The target is a tail assembly chaperone from Burkholderiaceae. Its binding site is almost entirely helical, combining a long stretch near the C-terminus with a smaller patch nearer the N-terminus.

Target sequence: MKIQTSTGEKEVTLHVFPALTGFDLDRRYRVDYVMERESRTKRLAYTLDVLAHAEVAGARLDNEQAINAALESWKNVEAVFHAVLAYNEVDLELAEEKARWFEFAGSELAASFVAEAAQLLAPLAQIIDQQKSE

The starting design is an 86-residue minibinder with three helices: GIWSILANAEDQMEYAAFANKGTPGAEILIETAEELVEEVVEEVAEETGDEVLTEIVEELLNDFLEDWKKEVRKRSKEYKKLKKNQ

Predicted structure:
């Protein structure tokens, strides 16, 4: 992709996430970026982890100094950030929709499932634990 | 053990929601809960070797799961109405 800087147009090379990294970053988008709207630390950490898969002039953007020097503006940071995610097939619209659903009800429903399942099994817990040693 | 499965279940449900691209959140929540029930029942069978106890656990969890799935679908419909009114 191409960006506009104070020294003119620059080429930004986008890289594919390693398999486990992509799995982690796709999962973390909701928790670390969308739902942490006011948590600058988590949003910044997520942004840095994504931008580490962009390259300018043969150098990976794997630290704040490299990002600031190469991209210069927050608009270029936002554009490259979204481009890396899109290049790796992270569906930002679906991820945002899922985050809103989980904020509405999904997180409460997940917590209630676990709590109620544990309550149902609690009367049987002694029997289950005894038979494990047999 | 079954308690470690349950202890990690909430994180697993959230993880699955974002790992499965193109699938709506309510559907993934239900599918993940179904898989967790199967995993717990299987663990009881493996840990105890007791077929009767395993069937009791399976029946209890599946009865609960069906009621819980109804609540998930209900809340999904409520969310869909809110989206239309925005």
């Amino acid at each position: 992709m191409k960006i506009q800087t104070s020294t003119g147009e620059k080429e930004v090379t986008l890289h594919v996430f390693p398999a486990l990294t992509g799995f982690d970053l796709d999962r973390r988008y909701r928790v670390d970026y969308v739902m942490e709207r006011e948590s600058r630390t988590k949003r910044l950490a997520y942004t840095l982890d994504v931008l580490a898969h962009a390259e300018v002039a043969g150098a990976r953007l794997d630290n704040e100094q490299a990002i600031n020097a190469a991209l210069e503006s927050w608009k270029n940071v936002e554009a490259v950030f979204h481009a890396v995610l899109a290049y790796n097939e992270v569906d930002l619209e679906l991820a945002e929709e899922k985050a809103r659903w989980f904020e509405f009800a999904g997180s409460e429903l997940a917590a209630s499932f676990v709590a109620e399942a544990a309550q149902l099994l609690a009367p049987l817990a002694q029997i289950i634990d005894q038979q494990k040693s047999e | 053990g079954i308690w470690s499965i349950l202890a990690n279940a909430e994180d697993q449900m959230e993880y699955a929601a974002f790992a499965n691209k193109g699938t709506p959140g309510a559907e993934i929540l239900i599918e993940t809960a179904e898989e967790l029930v199967e995993e717990v029942v299987e663990e009881v069978a493996e840990e105890t070797g007791d077929e009767v106890l395993t069937e009791i656990v399976e029946e209890l969890l599946n009865d609960f799961l069906e009621d819980w799935k109804k609540e998930v679908r209900k809340r999904s419909k409520e969310y869909k109405k809110l989206k239309k009114n925005q």

Every structure and outcome here is a computer prediction, with no binding measured in the lab. Each round compares a variant with the baseline, the best design so far. Substitutions are always in the binder, and target residues are identified as such.

## Round 1: L36I

L36, on helix 2, rests against target F113. What happens if it becomes isoleucine?

The modelled interface holds steady, and the baseline stays. I36 meets the same ring, which suggests that either branched hydrophobic shape will do.

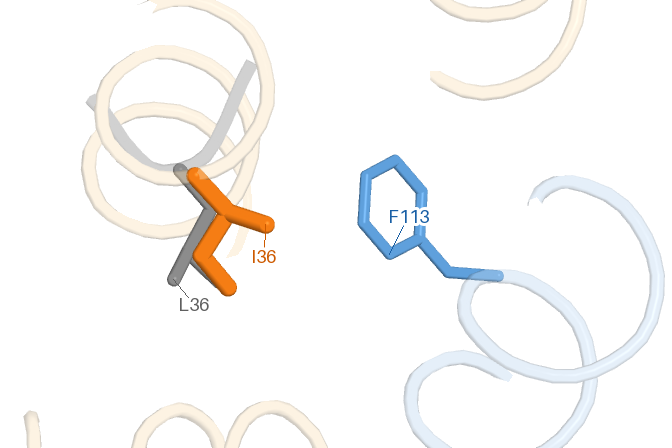
L36I beside target F113, with the old side chain in gray, the new one in orange and the target in blue. Dashes in these pictures mark polar contacts in a single prediction; the discussion ignores those that don't recur across predictions.

## Round 2: D50N

D50, in the loop between helices 2 and 3, hydrogen-bonds to target Q131. Does swapping its acid for an amide matter?

There is little change in the modelled interface, so D50 stays. Asparagine keeps the hydrogen bond, which apparently needs no negative charge.

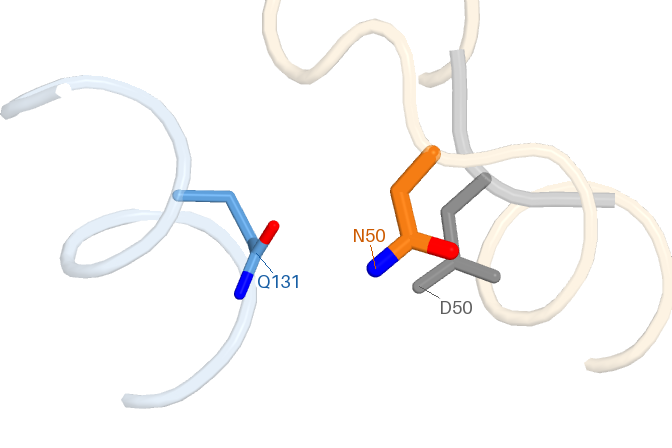
D50N next to target Q131.

## Round 3: K21I+L60F

K21, in the loop after helix 1, touches target D26 and hydrogen-bonds to the backbone of target E89. L60, on helix 3, grazes target L120 and L124. How do isoleucine and phenylalanine fare in their places?

The modelled interface deteriorates, and the pair is dropped. I21 lies against target R27, F60 only brushes target L120, and the binder's T48 and D50 lose touch with target Q131. Removing a positive charge beside an acidic residue may be the cost, but the two substitutions cannot be separated here.

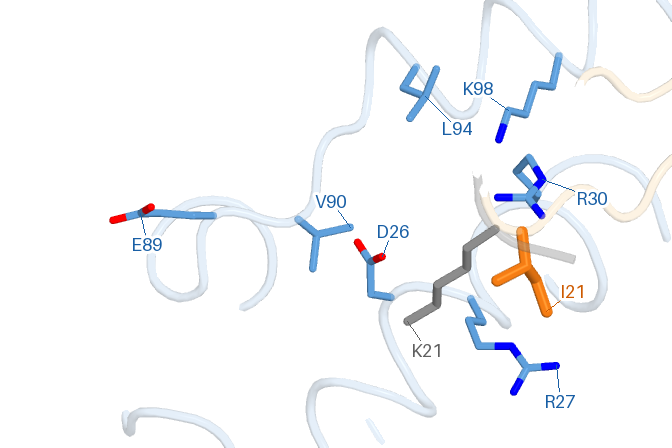
K21I with target residues including D26, R27 and E89.

## Round 4: F64M+Y79H

On helix 3, F64 sits among target F113, E116, A117 and L120. Y79 hydrogen-bonds to target E97 and lies against target R100, W101 and F104. What comes of changing both aromatics?

Together they make the modelled interface deteriorate, and neither is kept. M64 retains its neighbours, while H79 loses target E97. The binder's L6 and L61 also slip away from target A118 and L121, respectively. This round alone cannot say which substitution is responsible.

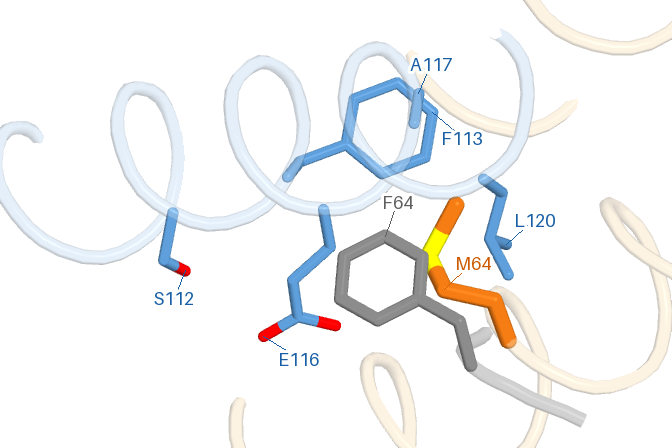
F64M among target S112, F113, E116, A117 and L120.

## Round 5: N20M

The backbone of loop residue N20 hydrogen-bonds to target K98. How does methionine do here?

The modelled interface deteriorates, so N20 remains. M20 hardly reaches target K98, and the backbone hydrogen bonds to that lysine from binder positions 17 and 20 disappear. A hydrophobic side chain may favor a loop shape that presents its backbone less well.

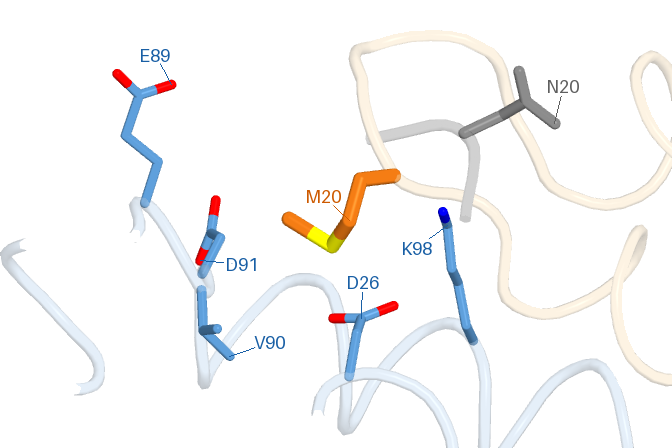
N20M with target residues including D26, E89 and K98.

## Round 6: Y79H

What does histidine do on its own at Y79, whose ring meets target R100, W101 and F104 and whose hydroxyl reaches target E97?

This single change is enough for the modelled interface to deteriorate, and it is set aside. H79 keeps the other neighbours but loses target E97. Histidine is probably too short to span the distance that tyrosine covers.

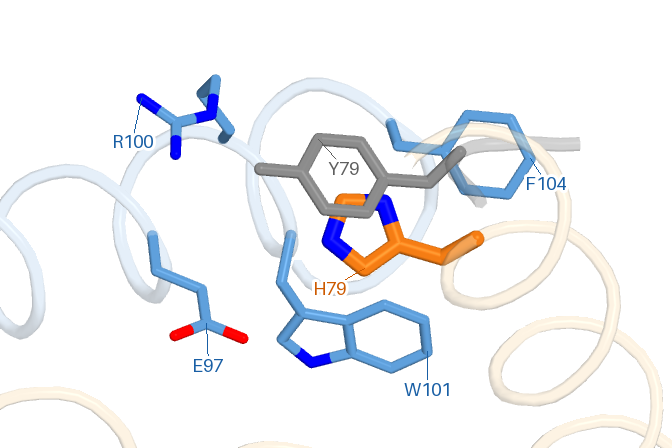
Y79H with target E97, R100, W101 and F104.

## Round 7: F18Y+W68F

F18, on helix 1, nestles among target R27, R30, A95, K98 and A99. W68, on helix 3, touches target L109 and F113 and hydrogen-bonds to the backbone of that leucine. What if each becomes a different aromatic?

The baseline stands, because the modelled interface deteriorates. Y18 hydrogen-bonds to target R30 and meets target V31, but leaves target A95, K98 and A99. F68 keeps its neighbours but lacks the ring NH needed for the hydrogen bond. Either loss could contribute.

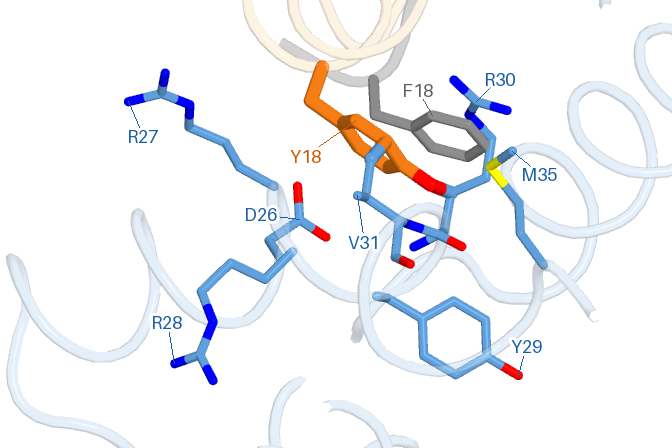
F18Y with target residues including R27, R30 and V31.

## Round 8: F64M

F64 contacts target F113, E116, A117 and L120. What does methionine do here when Y79 is left alone?

The modelled interface is essentially unchanged, and the baseline stays. M64 reaches the same residues, so a flexible hydrophobic chain seems able to stand in for the ring. This points to Y79H as the main liability in round 4.

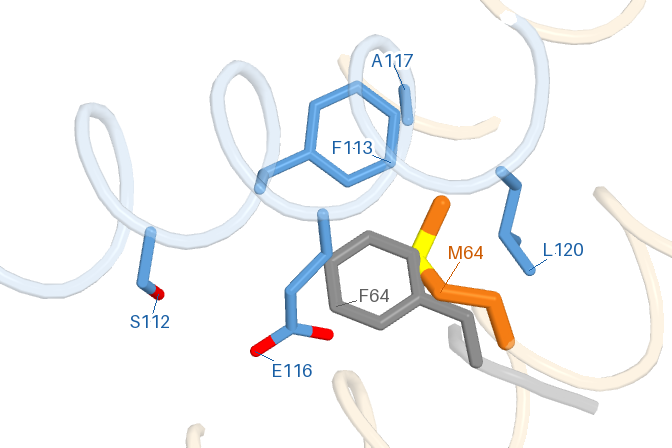
F64M alone, with target S112, F113, E116, A117 and L120.

## Round 9: F64Y

What about adding a hydroxyl to that same ring, between target F113, E116, A117 and L120?

With tyrosine, the modelled interface improves, and F64Y joins the baseline. Y64 keeps these neighbours except target A117. On helix 1, W3 and Y15 gain hydrogen bonds to target D129 and R27, respectively, and A9 meets target V114. The binder may settle a little differently, since the contacts of Y64 itself do not explain the gain.

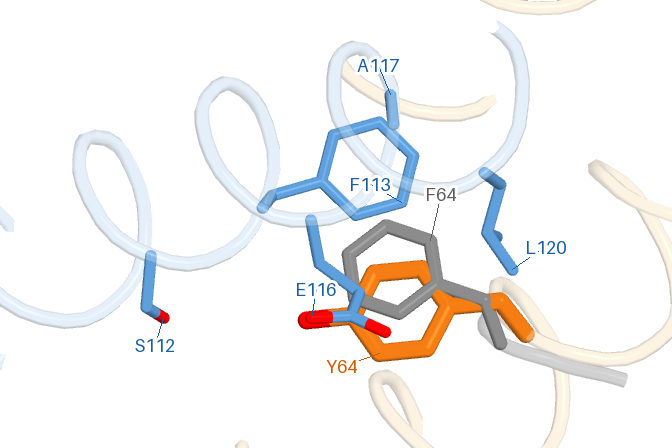
F64Y with target S112, F113, E116, A117 and L120.

## Round 10: N20E

N20 holds target K98 through a backbone hydrogen bond. What is the effect of glutamate here?

The modelled interface improves, and N20E is carried forward. The backbone bond survives, while Y64 and R75 gain hydrogen bonds to the target backbone at S112 and F104, respectively. Unlike methionine, a polar side chain may preserve the loop's shape. Its negative charge could also suit the nearby lysine, although no salt bridge appears.

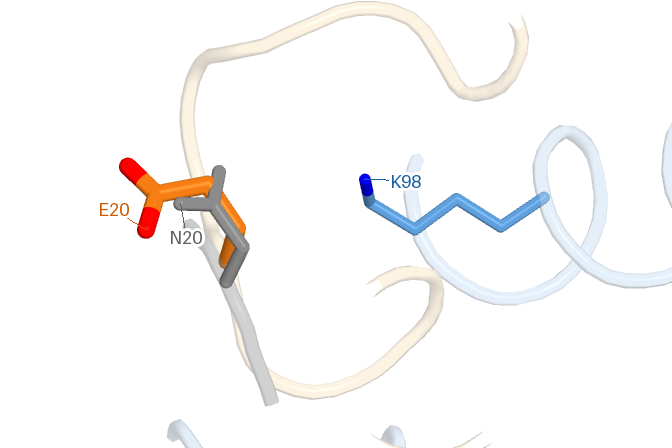
N20E beside target K98.

## Round 11: F18Y

In the current baseline, F18 touches target R30, M35, K98, A99 and F102, and its backbone hydrogen-bonds to that arginine. How does tyrosine fare as the only change?

It causes the modelled interface to deteriorate, so F18 stays. Y18 keeps the backbone bond but no longer nestles against target R30, and Y15 loses its hydrogen bond to target R27. The niche may accommodate a plain ring more easily than one with a hydroxyl.

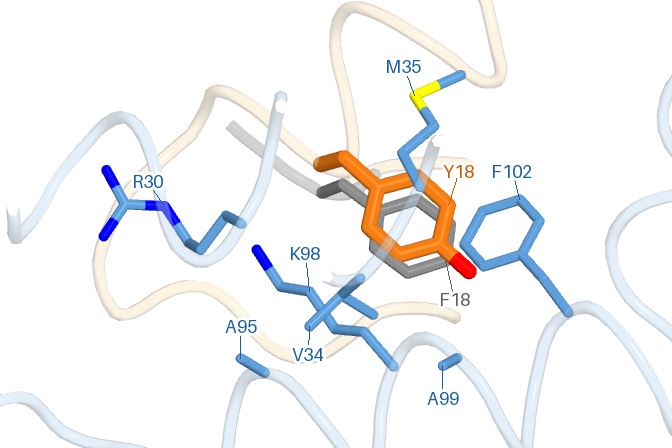
F18Y among target residues including R30, M35, K98, A99 and F102.

## Round 12: A17R+A33I

A17, on helix 1, touches target F102 and hydrogen-bonds through its backbone to target K98. A33, on helix 2, touches target F113. What happens when both alanines grow?

The modelled interface deteriorates sharply, and both substitutions are discarded. I33 still meets target F113, but R17 leaves its former partners for target V31. E10 and M13 also lose target A110 and F113, respectively, suggesting a shifted binder. A long, positive side chain near target K98 is a plausible cause, though crowding by I33 cannot be excluded.

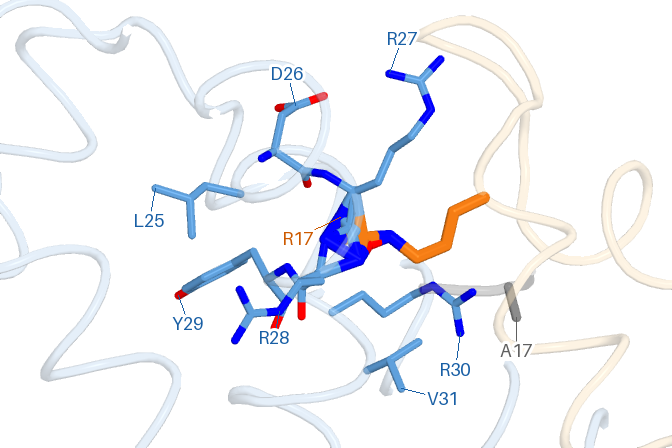
A17R with target residues including R27, R30 and V31, with the old binder overlaid on the new pose.

## Round 13: E47D

E47, on helix 2, lies against target K132 and hydrogen-bonds through its backbone to target S133. Does a shorter acid make a difference?

The modelled interface comes out about level, and E47 is retained. D47 still touches target K132 but loses the bonding to target S133, which suggests that this bonding at the site's edge contributes little.

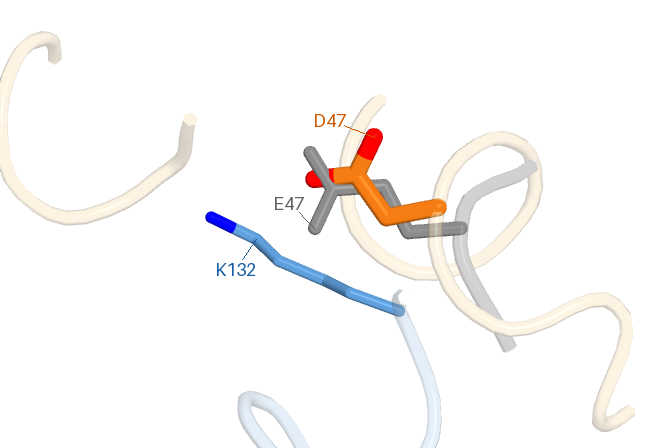
E47D next to target K132.

## Round 14: A17I+G25P

A17 contacts target F102 and K98, while G25, early in helix 2, only skims target W101. What do isoleucine and proline do in these spots?

The modelled interface improves, and both enter the baseline. I17 keeps the backbone bond to target K98 and the contact with target F102, while P25 now rests against target W101. Both offer more hydrophobic surface to aromatic rings, and proline may also steady the start of its helix. Neither is tested alone, so the credit belongs to the pair.

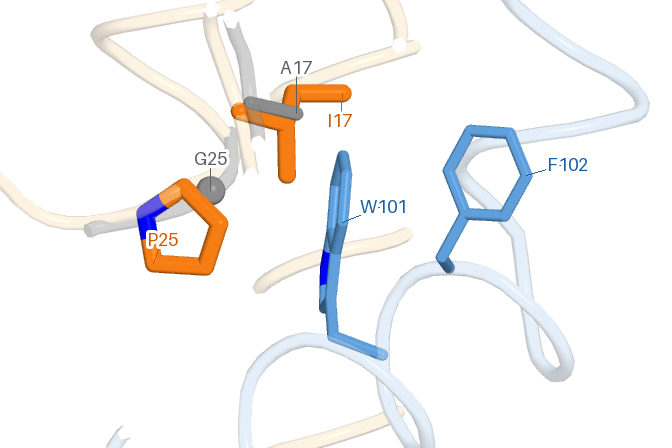
A17I+G25P with target W101 and F102.

## Round 15: L60Y

L60 makes only glancing contact with target L120 and L124. What does a larger tyrosine change?

Overall, the modelled interface stays much the same, and L60 remains. Y60 makes fuller contact with target L120, but L53 and L61 lose target I128 and L121, respectively. The gain and losses may cancel.

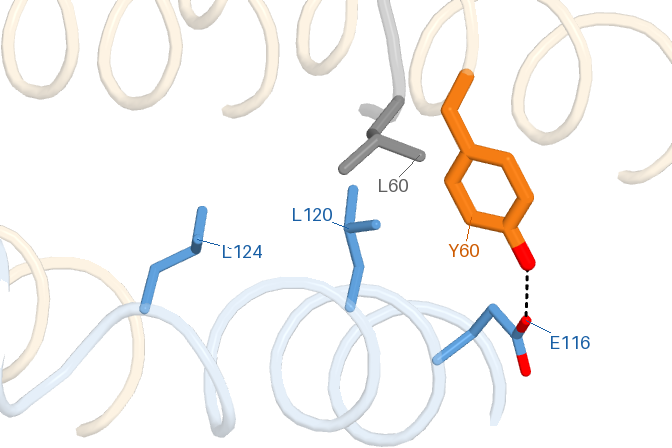
L60Y with target E116, L120 and L124.

## Round 16: E14L+L60M

E14, on helix 1, lies against target M35 and F102, and L60 sits at the fringe of target L120 and L124. How do leucine and methionine compare?

The modelled interface deteriorates markedly, and the pair is rejected. M60 settles against target L120, but L14 loses target M35. I17 also parts from target F102, and L61 from target L121. Since position 60 tolerates tyrosine, suspicion falls on E14L, which removes an acid near the target's R30 and K98. However, neither substitution is isolated.

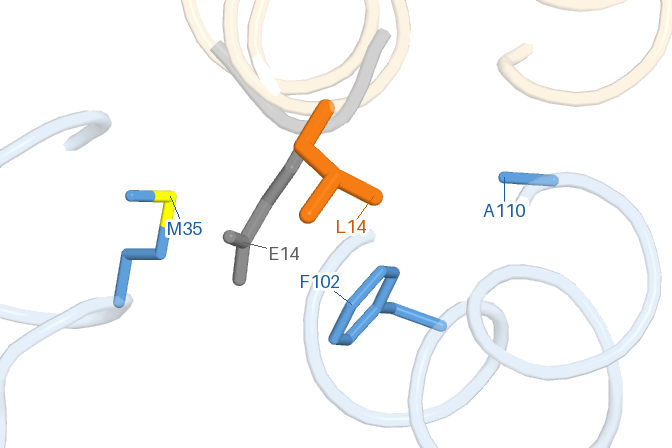
E14L with target M35, F102 and A110.

## What this target wants

The best design in the series carries A17I+N20E+G25P+F64Y. Its modelled interface improves greatly over the start and is predicted with confidence.

Final sequence: GIWSILANAEDQMEYAIFAEKGTPPAEILIETAEELVEEVVEEVAEETGDEVLTEIVEELLNDYLEDWKKEVRKRSKEYKKLKKNQ

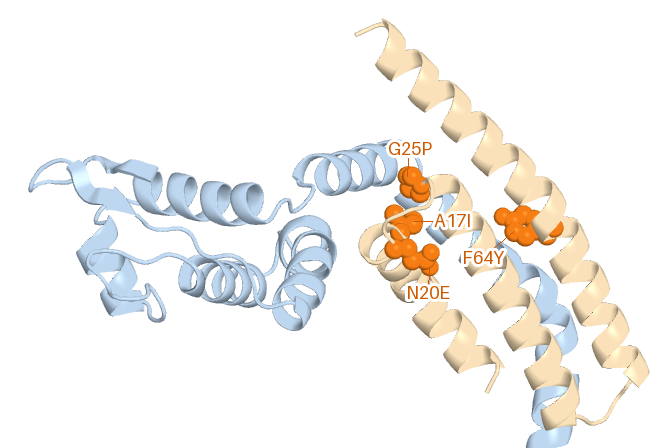
The final complex, with the target in pale blue, the binder in pale orange and side chains that differ from the start as orange spheres.

The predictions favor a binder that covers the target's long helical face with hydrophobic side chains. I2, W3, L53, V57 and L61 line the stretch from target A117 to I128, while M13, A33, Y64 and W68 surround target F113. Most of these are never varied, so their roles are inferred from contacts. At position 64, phenylalanine and methionine both serve, but tyrosine does best.

Around target K98, W101 and F102, the predictions favor phenylalanine at binder position 18, a polar residue at 20 (glutamate is the best tried), and isoleucine at 17 paired with proline at 25. This arrangement keeps the binder's backbone hydrogen-bonded to target K98. Position 79 prefers tyrosine, which reaches target E97. Conservative substitutions at 36, 47 and 50 make little difference, as does tyrosine at 60.

The substitutions to avoid are F18Y, N20M and Y79H, each unfavorable by itself. The evidence against arginine at 17, or against replacing E14, K21 or W68, comes only from pairs and is less certain. Added hydrophobic surface appears to help only where the binder keeps its hold around target K98 and F102.